Editing a minibinder against POP5

An arginine on one strand of the target stands out at this site, surrounded by acidic and aromatic side chains from the starting binder. The target is ribonuclease P/MRP protein subunit POP5 from Rhodosorus marinus, and the design is a 91-residue minibinder. All structures and binding effects here come from computation, not measurement.

Target sequence: MVRAKNRYLVCIVDHQKSDRLEGKVSSNDVFQMLRRGLEAYFGVVGLGQTQWALALKYFDPGTRLALIRCARDEAARVRAALTLTSKISSANGGSVRVRMRVVLSSGTLKAPKQELYKRTKAYYSSRMGSSPRITNALTKTSLGGTAGACLKAVAAIEP

Starting binder: MSDYDDDDFLNSEEMYELLRGNYDHVKDFLIAAGEDPNDYDLSSKDFYKQFRDIIIKFLSKYSKDGYPNPDNLLRRIMEAFEDYDEFYYDQ

Predicted starting complex, target first:
């Protein structure tokens, strides 16, 4: 049988300067936001048509990076729902105003994993090299350990 | 009274100003809809009519009995863009 064709979307979750995602937004919150958006914009039928292959394959609230898998034929609707999302509501009752930006779309995981890896490295390199307050070895070691954990999680992403 | 009687929702001047303030989101939506943003002059008042037509064309690809009316999607898009104006205002 012909294997189902997937699309992988690398997405950045921007938020207001006065806010943050860490400790407020879980992977499940992001996924439910996307499902609610698909239903809101495309109806119960549209959600049903899109959700069968829909998955949040990666989300890191620190780097604000997400990876979304969907069916290739549904990528247009999923992308539209992402770009129209203005907030993510937490199960804890709070919400964060966001802008979801799709920065890469690919039929395979290779380019998305490379993109996530590149952006994760750039995020931590910028914080280590350009912050005057990161001057002692213990602080740099802690950020290096955190960066390593994130890169390991990216490497572990499965289809 | 019908909400469809609201010239304010479909008022071309109000829609034009929201689209003007949200060029990045408009470009992202155009790409999602299968359009090339470079084919359009986003600063033109005529773009509002083109954008509405693009929304209708996009929905027609998925249109079935019971799929949301194009004006409902347009209304939700305007609401999202208003939220983005608030998003950037608080920067």
């Amino acid at each position: 049988m012909v294997r189902a064709k997937n699309r992988y979307l690398v997405c950045i979750v921007d938020h207001q300067k006065s806010d943050r995602l860490e400790g407020k937004v879980s992977s499940n919150d992001v996924f439910q936001m996307l499902r609610r958006g698909l239903e809101a914009y495309f109806g119960v039928v549209g959600l049903g048509q899109t959700q069968w292959a829909l998955a949040l394959k990666y989300f890191d609230p620190g780097t604000r990076l997400a990876l979304i898998r969907c069916a290739r034929d549904e990528a247009a609707r999923v992308r539209a729902a992402l770009t129209l999302t203005s907030k993510i509501s937490s199960a804890n009752g709070g919400s964060v105003r966001v802008r979801m930006r799709v920065v890469l779309s690919s039929g395979t995981l290779k380019a998305p994993k490379q993109e996530l890896y590149k952006r994760t490295k750039a995020y931590y390199s910028s914080r280590m090299g350009s912050s005057p307050r990161i001057t002692n070895a213990l602080t740099k070691t802690s950020l290096g350990g955190t960066a390593g954990a994130c890169l390991k999680a990216v490497a572990a992403i499965e289809p | 009274m019908s909400d469809y009687d609201d010239d304010d929702f479909l008022n071309s001047e109000e829609m034009y100003e929201l689209l003007r303030g949200n060029y990045d989101h408009v470009k992202d939506f155009l790409i999602a809809a299968g359009e090339d943003p470079n084919d359009y002059d986003l600063s033109s008042k005529d773009f509002y009519k083109q954008f509405r037509d693009i929304i209708i064309k996009f929905l027609s690809k998925y249109s079935k009995d019971g799929y949301p009316n194009p004006d409902n999607l347009l209304r939700r898009i305007m609401e999202a863009f208003e939220d983005y104006d608030e998003f950037y205002y608080d920067q």

That arginine is target R99, which lies near R97. Binder helices 1 and 3 meet this charged region and target L84, while helix 2 rests against target F42. Each step edits the current lead, initially the starting binder.

Step 1. Would A80R with Q91N disrupt binding to the target? Prediction: Yes, severely. Binder A80 in helix 3 sits against target L84, while the binder's terminal Q91 only grazes target H15, Q16 and K17. The variant has no reliable bound model, so contacts cannot show which edit is responsible. Neither is kept.

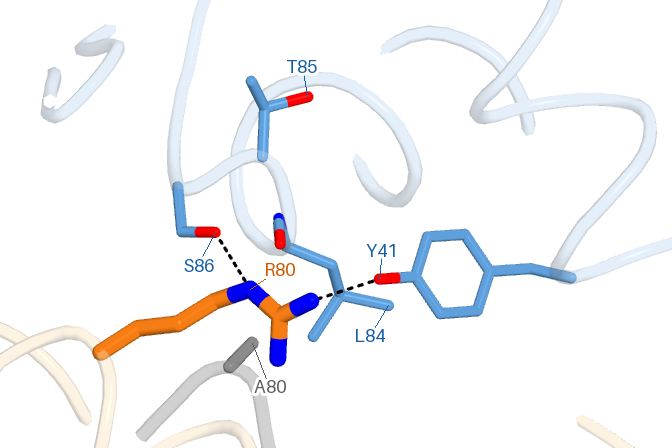
Binder edit A80R near target Y41, L84, T85 and S86, with the old side chain gray, the new one orange and target residues blue. In every panel, a dashed line is a polar contact in that particular model; some don't hold up in repeat predictions, and the text doesn't count them.

Step 2. Do Y67F and Q91N together hurt or help binding? Prediction: They hurt it greatly. Binder Y67, in a loop, only brushes target F42 and G43, and Q91 is similarly peripheral, yet the variant cannot be placed with confidence. Q91N is a suspect because it also appears in step 1, but such faint contacts do not explain the loss. The current lead stands.

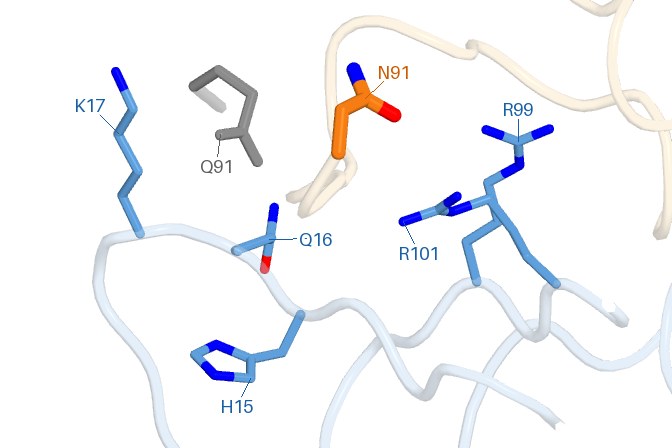
Q91N, overlaid on the earlier pose, near target H15, Q16 and K17.

Step 3. Should I worry that F58G with F87L might wreck binding? Prediction: Yes, binding is expected to be far worse. Binder F58 in helix 2 lies against target F42, A76, R77 and A80, and binder F87 in helix 3 spans target D14 to Q16 and R97 to R99. No dependable complex emerges, plausibly because both rings are gone and glycine also loosens helices. The edits are dropped.

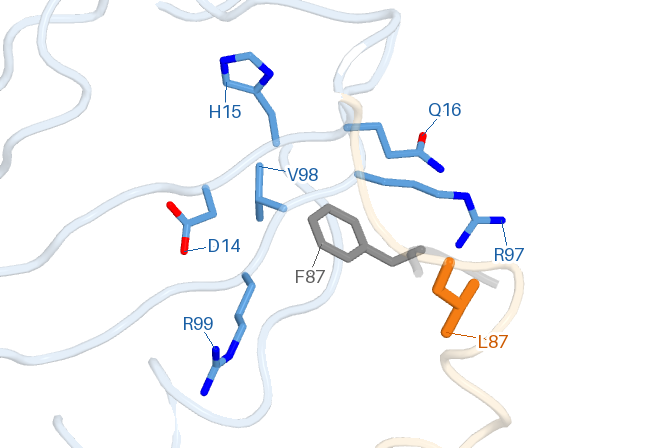
F87L, overlaid on the earlier pose, with target D14 to Q16 and R97 to R99.

Step 4. How would you characterise the impact of H25T and L59F on the bound state? Prediction: It is stabilised. In binder helix 1, T25 keeps the histidine's hydrogen bond to target R99, though not its packing. In helix 2, binder F59 reaches target Y41 as well as the F42 that leucine touched. Binder Y62 also gains contact with target F42, while some contacts lapse, including binder D24's salt bridge to target R99. A fuller aromatic cluster may outweigh the losses, although neither edit is tested alone. This variant becomes the current lead.

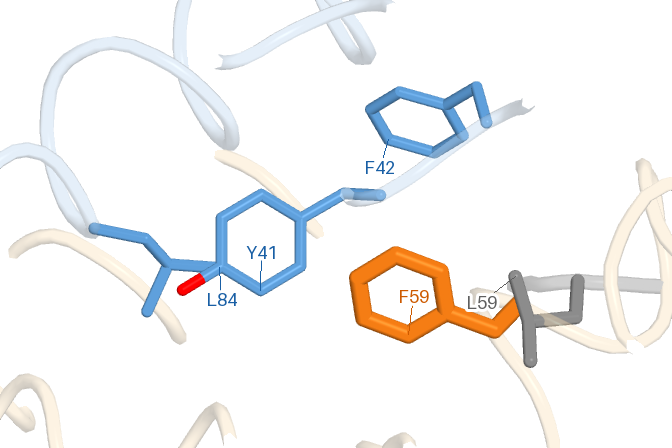
L59F beside target Y41, F42 and L84.

Step 5. What do Y62V and D85E do to the strength of the complex? Prediction: They weaken it sharply. In helix 2, binder V62 still touches target F42 but trades the tyrosine's packing against target R77 for a backbone hydrogen bond. In helix 3, binder E85 forms a hydrogen bond to target Q16 and a salt bridge to target R97, which the shorter aspartate hardly reaches. These polar gains may not repay the loss of a ring. The pair is discarded.

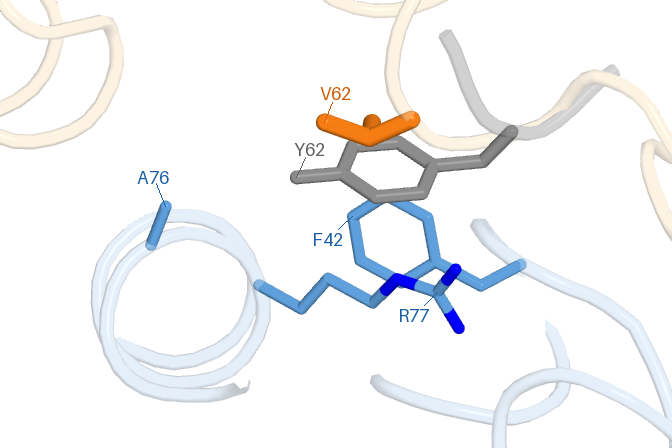
Y62V beside target F42, A76 and R77.

Step 6. Do R76E and D83P improve complementarity at the interface? Prediction: No, binding worsens. Binder R76 hydrogen-bonds to the backbone of target A40 and leans on target Y41, whereas glutamate makes no lasting contact. Binder P83 loses the aspartate's backbone hydrogen bond to target R97, and proline may distort helix 3, which holds both positions. Neither edit is retained.

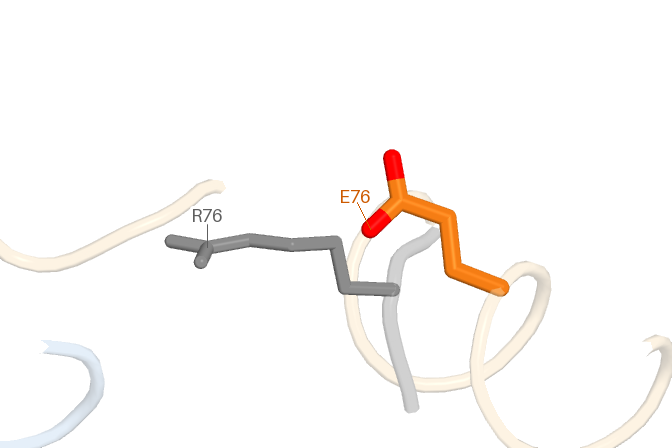
R76E, with the old binder overlaid on the new pose and no target residue near enough to draw.

Step 7. Would F29I with R76M disrupt binding? Prediction: Yes, binding is weakened. In helix 1, binder F29 touches target A80 and L84, while isoleucine touches target T83 and L84. Binder M76 lies against target A40 and Y41 but cannot donate the arginine's hydrogen bond, and binder A80 loses contact with target L84. That hydrogen bond also disappears in step 6, which suggests it matters without isolating it. The current lead is unchanged.

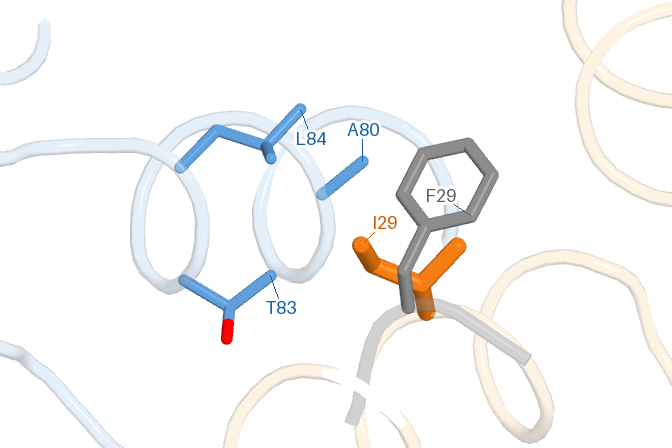
F29I beside target A80, T83 and L84.

Step 8. Do F58M and Y84R hurt or help binding? Prediction: They hurt it badly. In the current lead, binder F58 covers target F42, A76 and A80, and binder Y84 in helix 3 rests on target R99. The variant yields no trustworthy bound structure. Methionine may replace a flat ring poorly, and the new arginine may be repelled by target R97 and R99. Both edits are set aside.

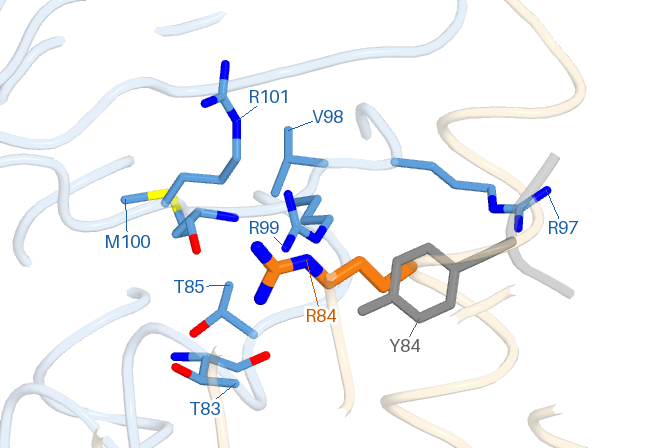
Y84R, overlaid on the earlier pose, near target T83, T85 and R97 to R101.

Step 9. Is there reason to fear that F29Y with F87M might wreck binding? Prediction: Yes, it should be much weaker. Binder F29 faces the nonpolar target A80 and L84, where an added hydroxyl could be costly to bury. Binder F87 lies across target D14 to Q16 and V98, a surface methionine may cover less well. Both explanations are tentative, since the variant's placement is uncertain. It is not kept.

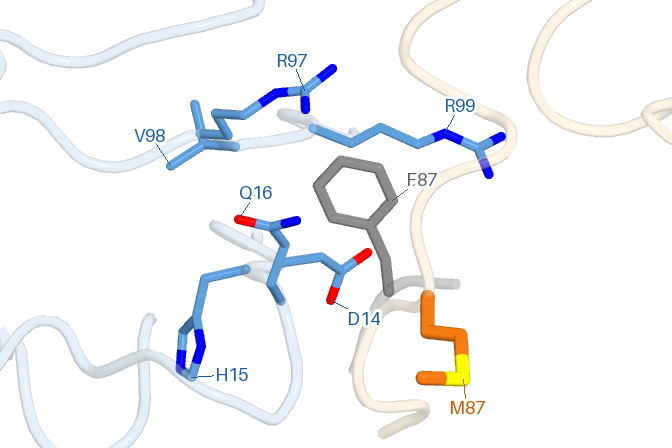
F87M with target D14 to Q16 and R97 to R99.

Step 10. How do A80R and D85L affect the bound state? Prediction: They stabilise it. Binder R80 touches target L84 as alanine does, presumably through its nonpolar stem. Binder L85 has no persistent partner, but the aspartate only skims target Q16 and R97. The benefit may be indirect, as nearby binder Y84 gains a hydrogen bond to the backbone of target T83 and packing against target S86. Neither edit earns sole credit, but A80R is evidently tolerated here, adding to the suspicion of Q91N in step 1. This variant becomes the current lead.

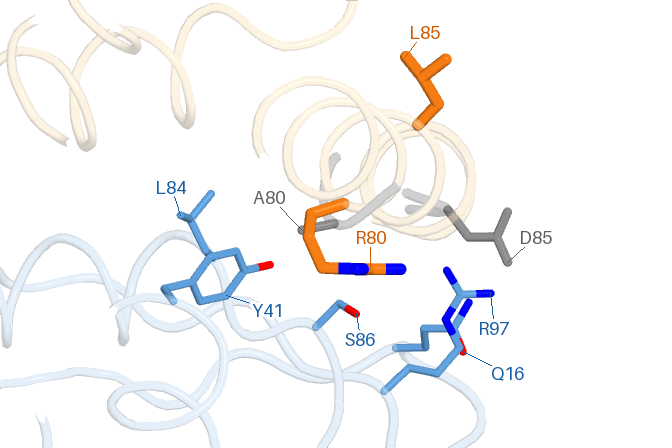
A80R and D85L with target Q16, Y41, L84, S86 and R97.

Step 11. What do D83I and Y84H do to the strength of the complex? Prediction: They weaken it greatly. Binder I83 still touches target S86 but loses the aspartate's hydrogen bonds to target S86 and R97. Binder Y84 bonds to the backbone of target T83 and T85 and nestles against target T85, S86 and R99, whereas the smaller histidine holds none of these. Binder T25 also loses its bond to target R99. Dismantling this polar network is the likely cost, and the edits are dropped.

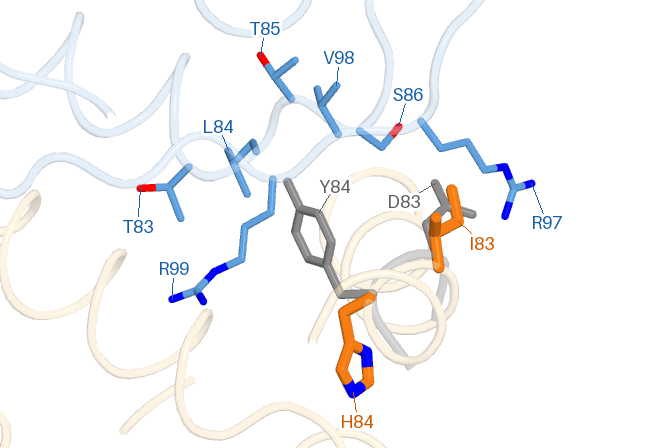
Y84H and D83I with target T83 to S86 and R97 to R99.

Step 12. Do D28N and R80Y improve the fit at the interface? Prediction: No, binding becomes far worse. In helix 1, neutral binder N28 gives up the salt bridge to target R99, instead bonding to target R79 and touching T83. Binder Y80 keeps target L84, reaches target S86 and R99, and bonds to the backbone of target T83. Other contacts appear too, but binder T25, I77 and D83 lose links to target R99, L84 and S86 respectively. The new contacts seem worth less than those displaced. The current lead stays.

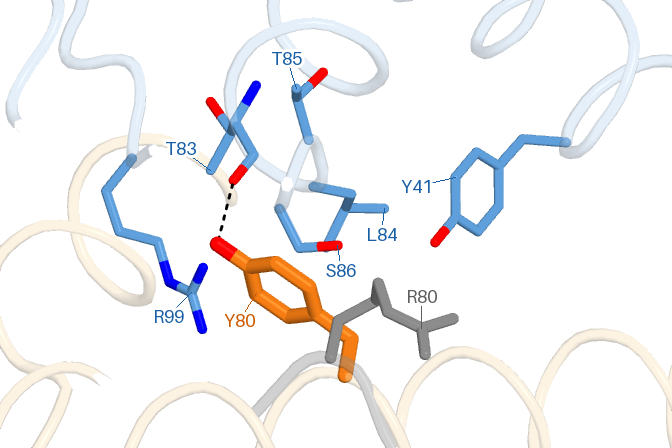
R80Y with target Y41, T83 to S86, and R99.

Step 13. Do T25P and D65G hurt or help binding? Prediction: They hurt it severely. Binder P25 loses the threonine's hydrogen bond to target R99 and merely brushes target T83, although binder D24 regains its salt bridge to that arginine. Binder loop position 65 has no stable target contact in either form. The lost bond, proline strain in helix 1 or a looser loop could each contribute. Neither edit is kept.

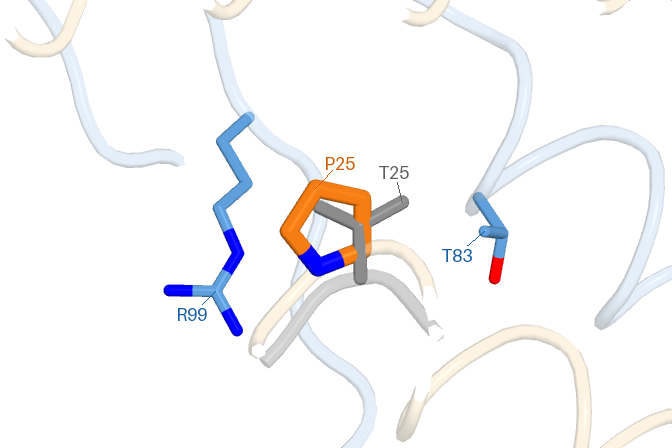
T25P beside target T83 and R99.

Step 14. Should I worry that D65E with D83A might wreck binding? Prediction: Yes, a large loss is expected. Binder position 65 again has no steady partner. Binder A83 loses the aspartate's packing and hydrogen bond with target S86, along with the backbone bond to target R97. This makes D83A the likelier cause, though it is not tested alone. The pair is discarded.

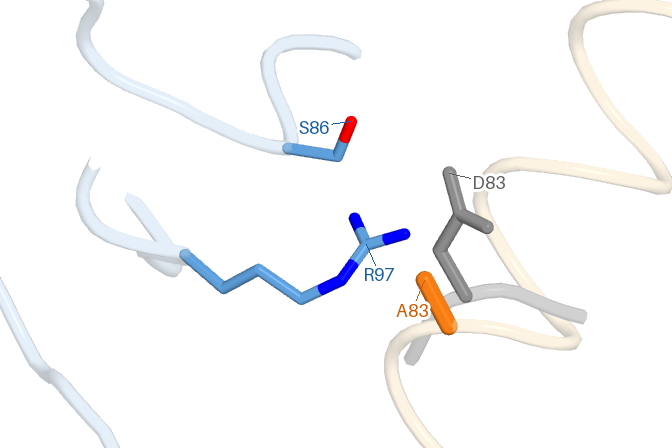
D83A beside target S86 and R97.

Step 15. How would you characterise the impact of R80K and D83Y on the bound state? Prediction: It is strongly destabilised. Binder K80 keeps the positive charge but leaves target L84 to hydrogen-bond with target S86. Binder Y83 bonds to and lies along target R97, giving up the aspartate's hold on target S86. The exchange of partners appears unfavourable, and the edits are not carried forward.

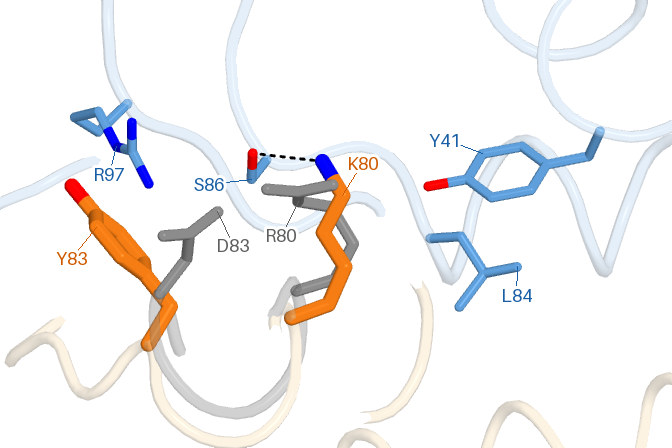
D83Y and R80K with target Y41, L84, S86 and R97.

The best design is the lead from step 10, carrying H25T, L59F, A80R and D85L. Its interface is modelled with confidence, and it is predicted to bind far better than the start.

Final binder: MSDYDDDDFLNSEEMYELLRGNYDTVKDFLIAAGEDPNDYDLSSKDFYKQFRDIIIKFFSKYSKDGYPNPDNLLRRIMERFEDYLEFYYDQ

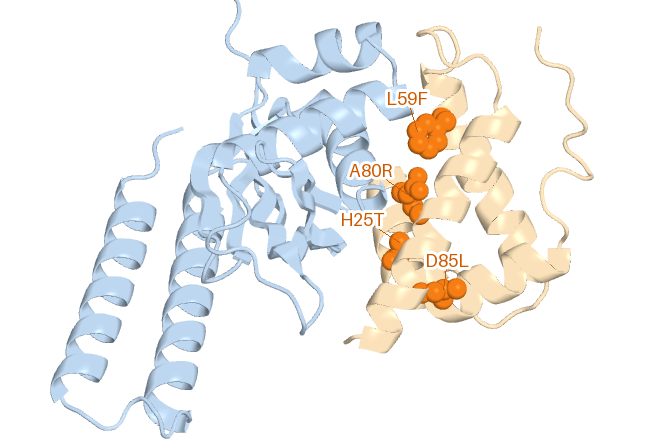
The whole final complex, with the target pale blue, the binder pale orange and side chains that differ from the start as orange spheres.

The predictions favor aromatic side chains at binder positions 58, 59 and 62, around target Y41 and F42, and phenylalanine at binder position 87, between the target's D14 to Q16 stretch and its R97 to R99 strand. Target R99 is best met by a hydrogen-bonding residue at binder position 25 and an acid at 28, while binder E86 pairs with target R97. Binder D83 and Y84 supply hydrogen bonds along target T83 to S86, binder R76 reaches the backbone of target A40, and binder I77 and R80 cover target L84.

Because the edits come in pairs, these preferences remain inferences. The predictions argue against removing the interface rings, putting proline in the contacting helices, replacing binder D83, or trading established polar contacts for new ones nearby.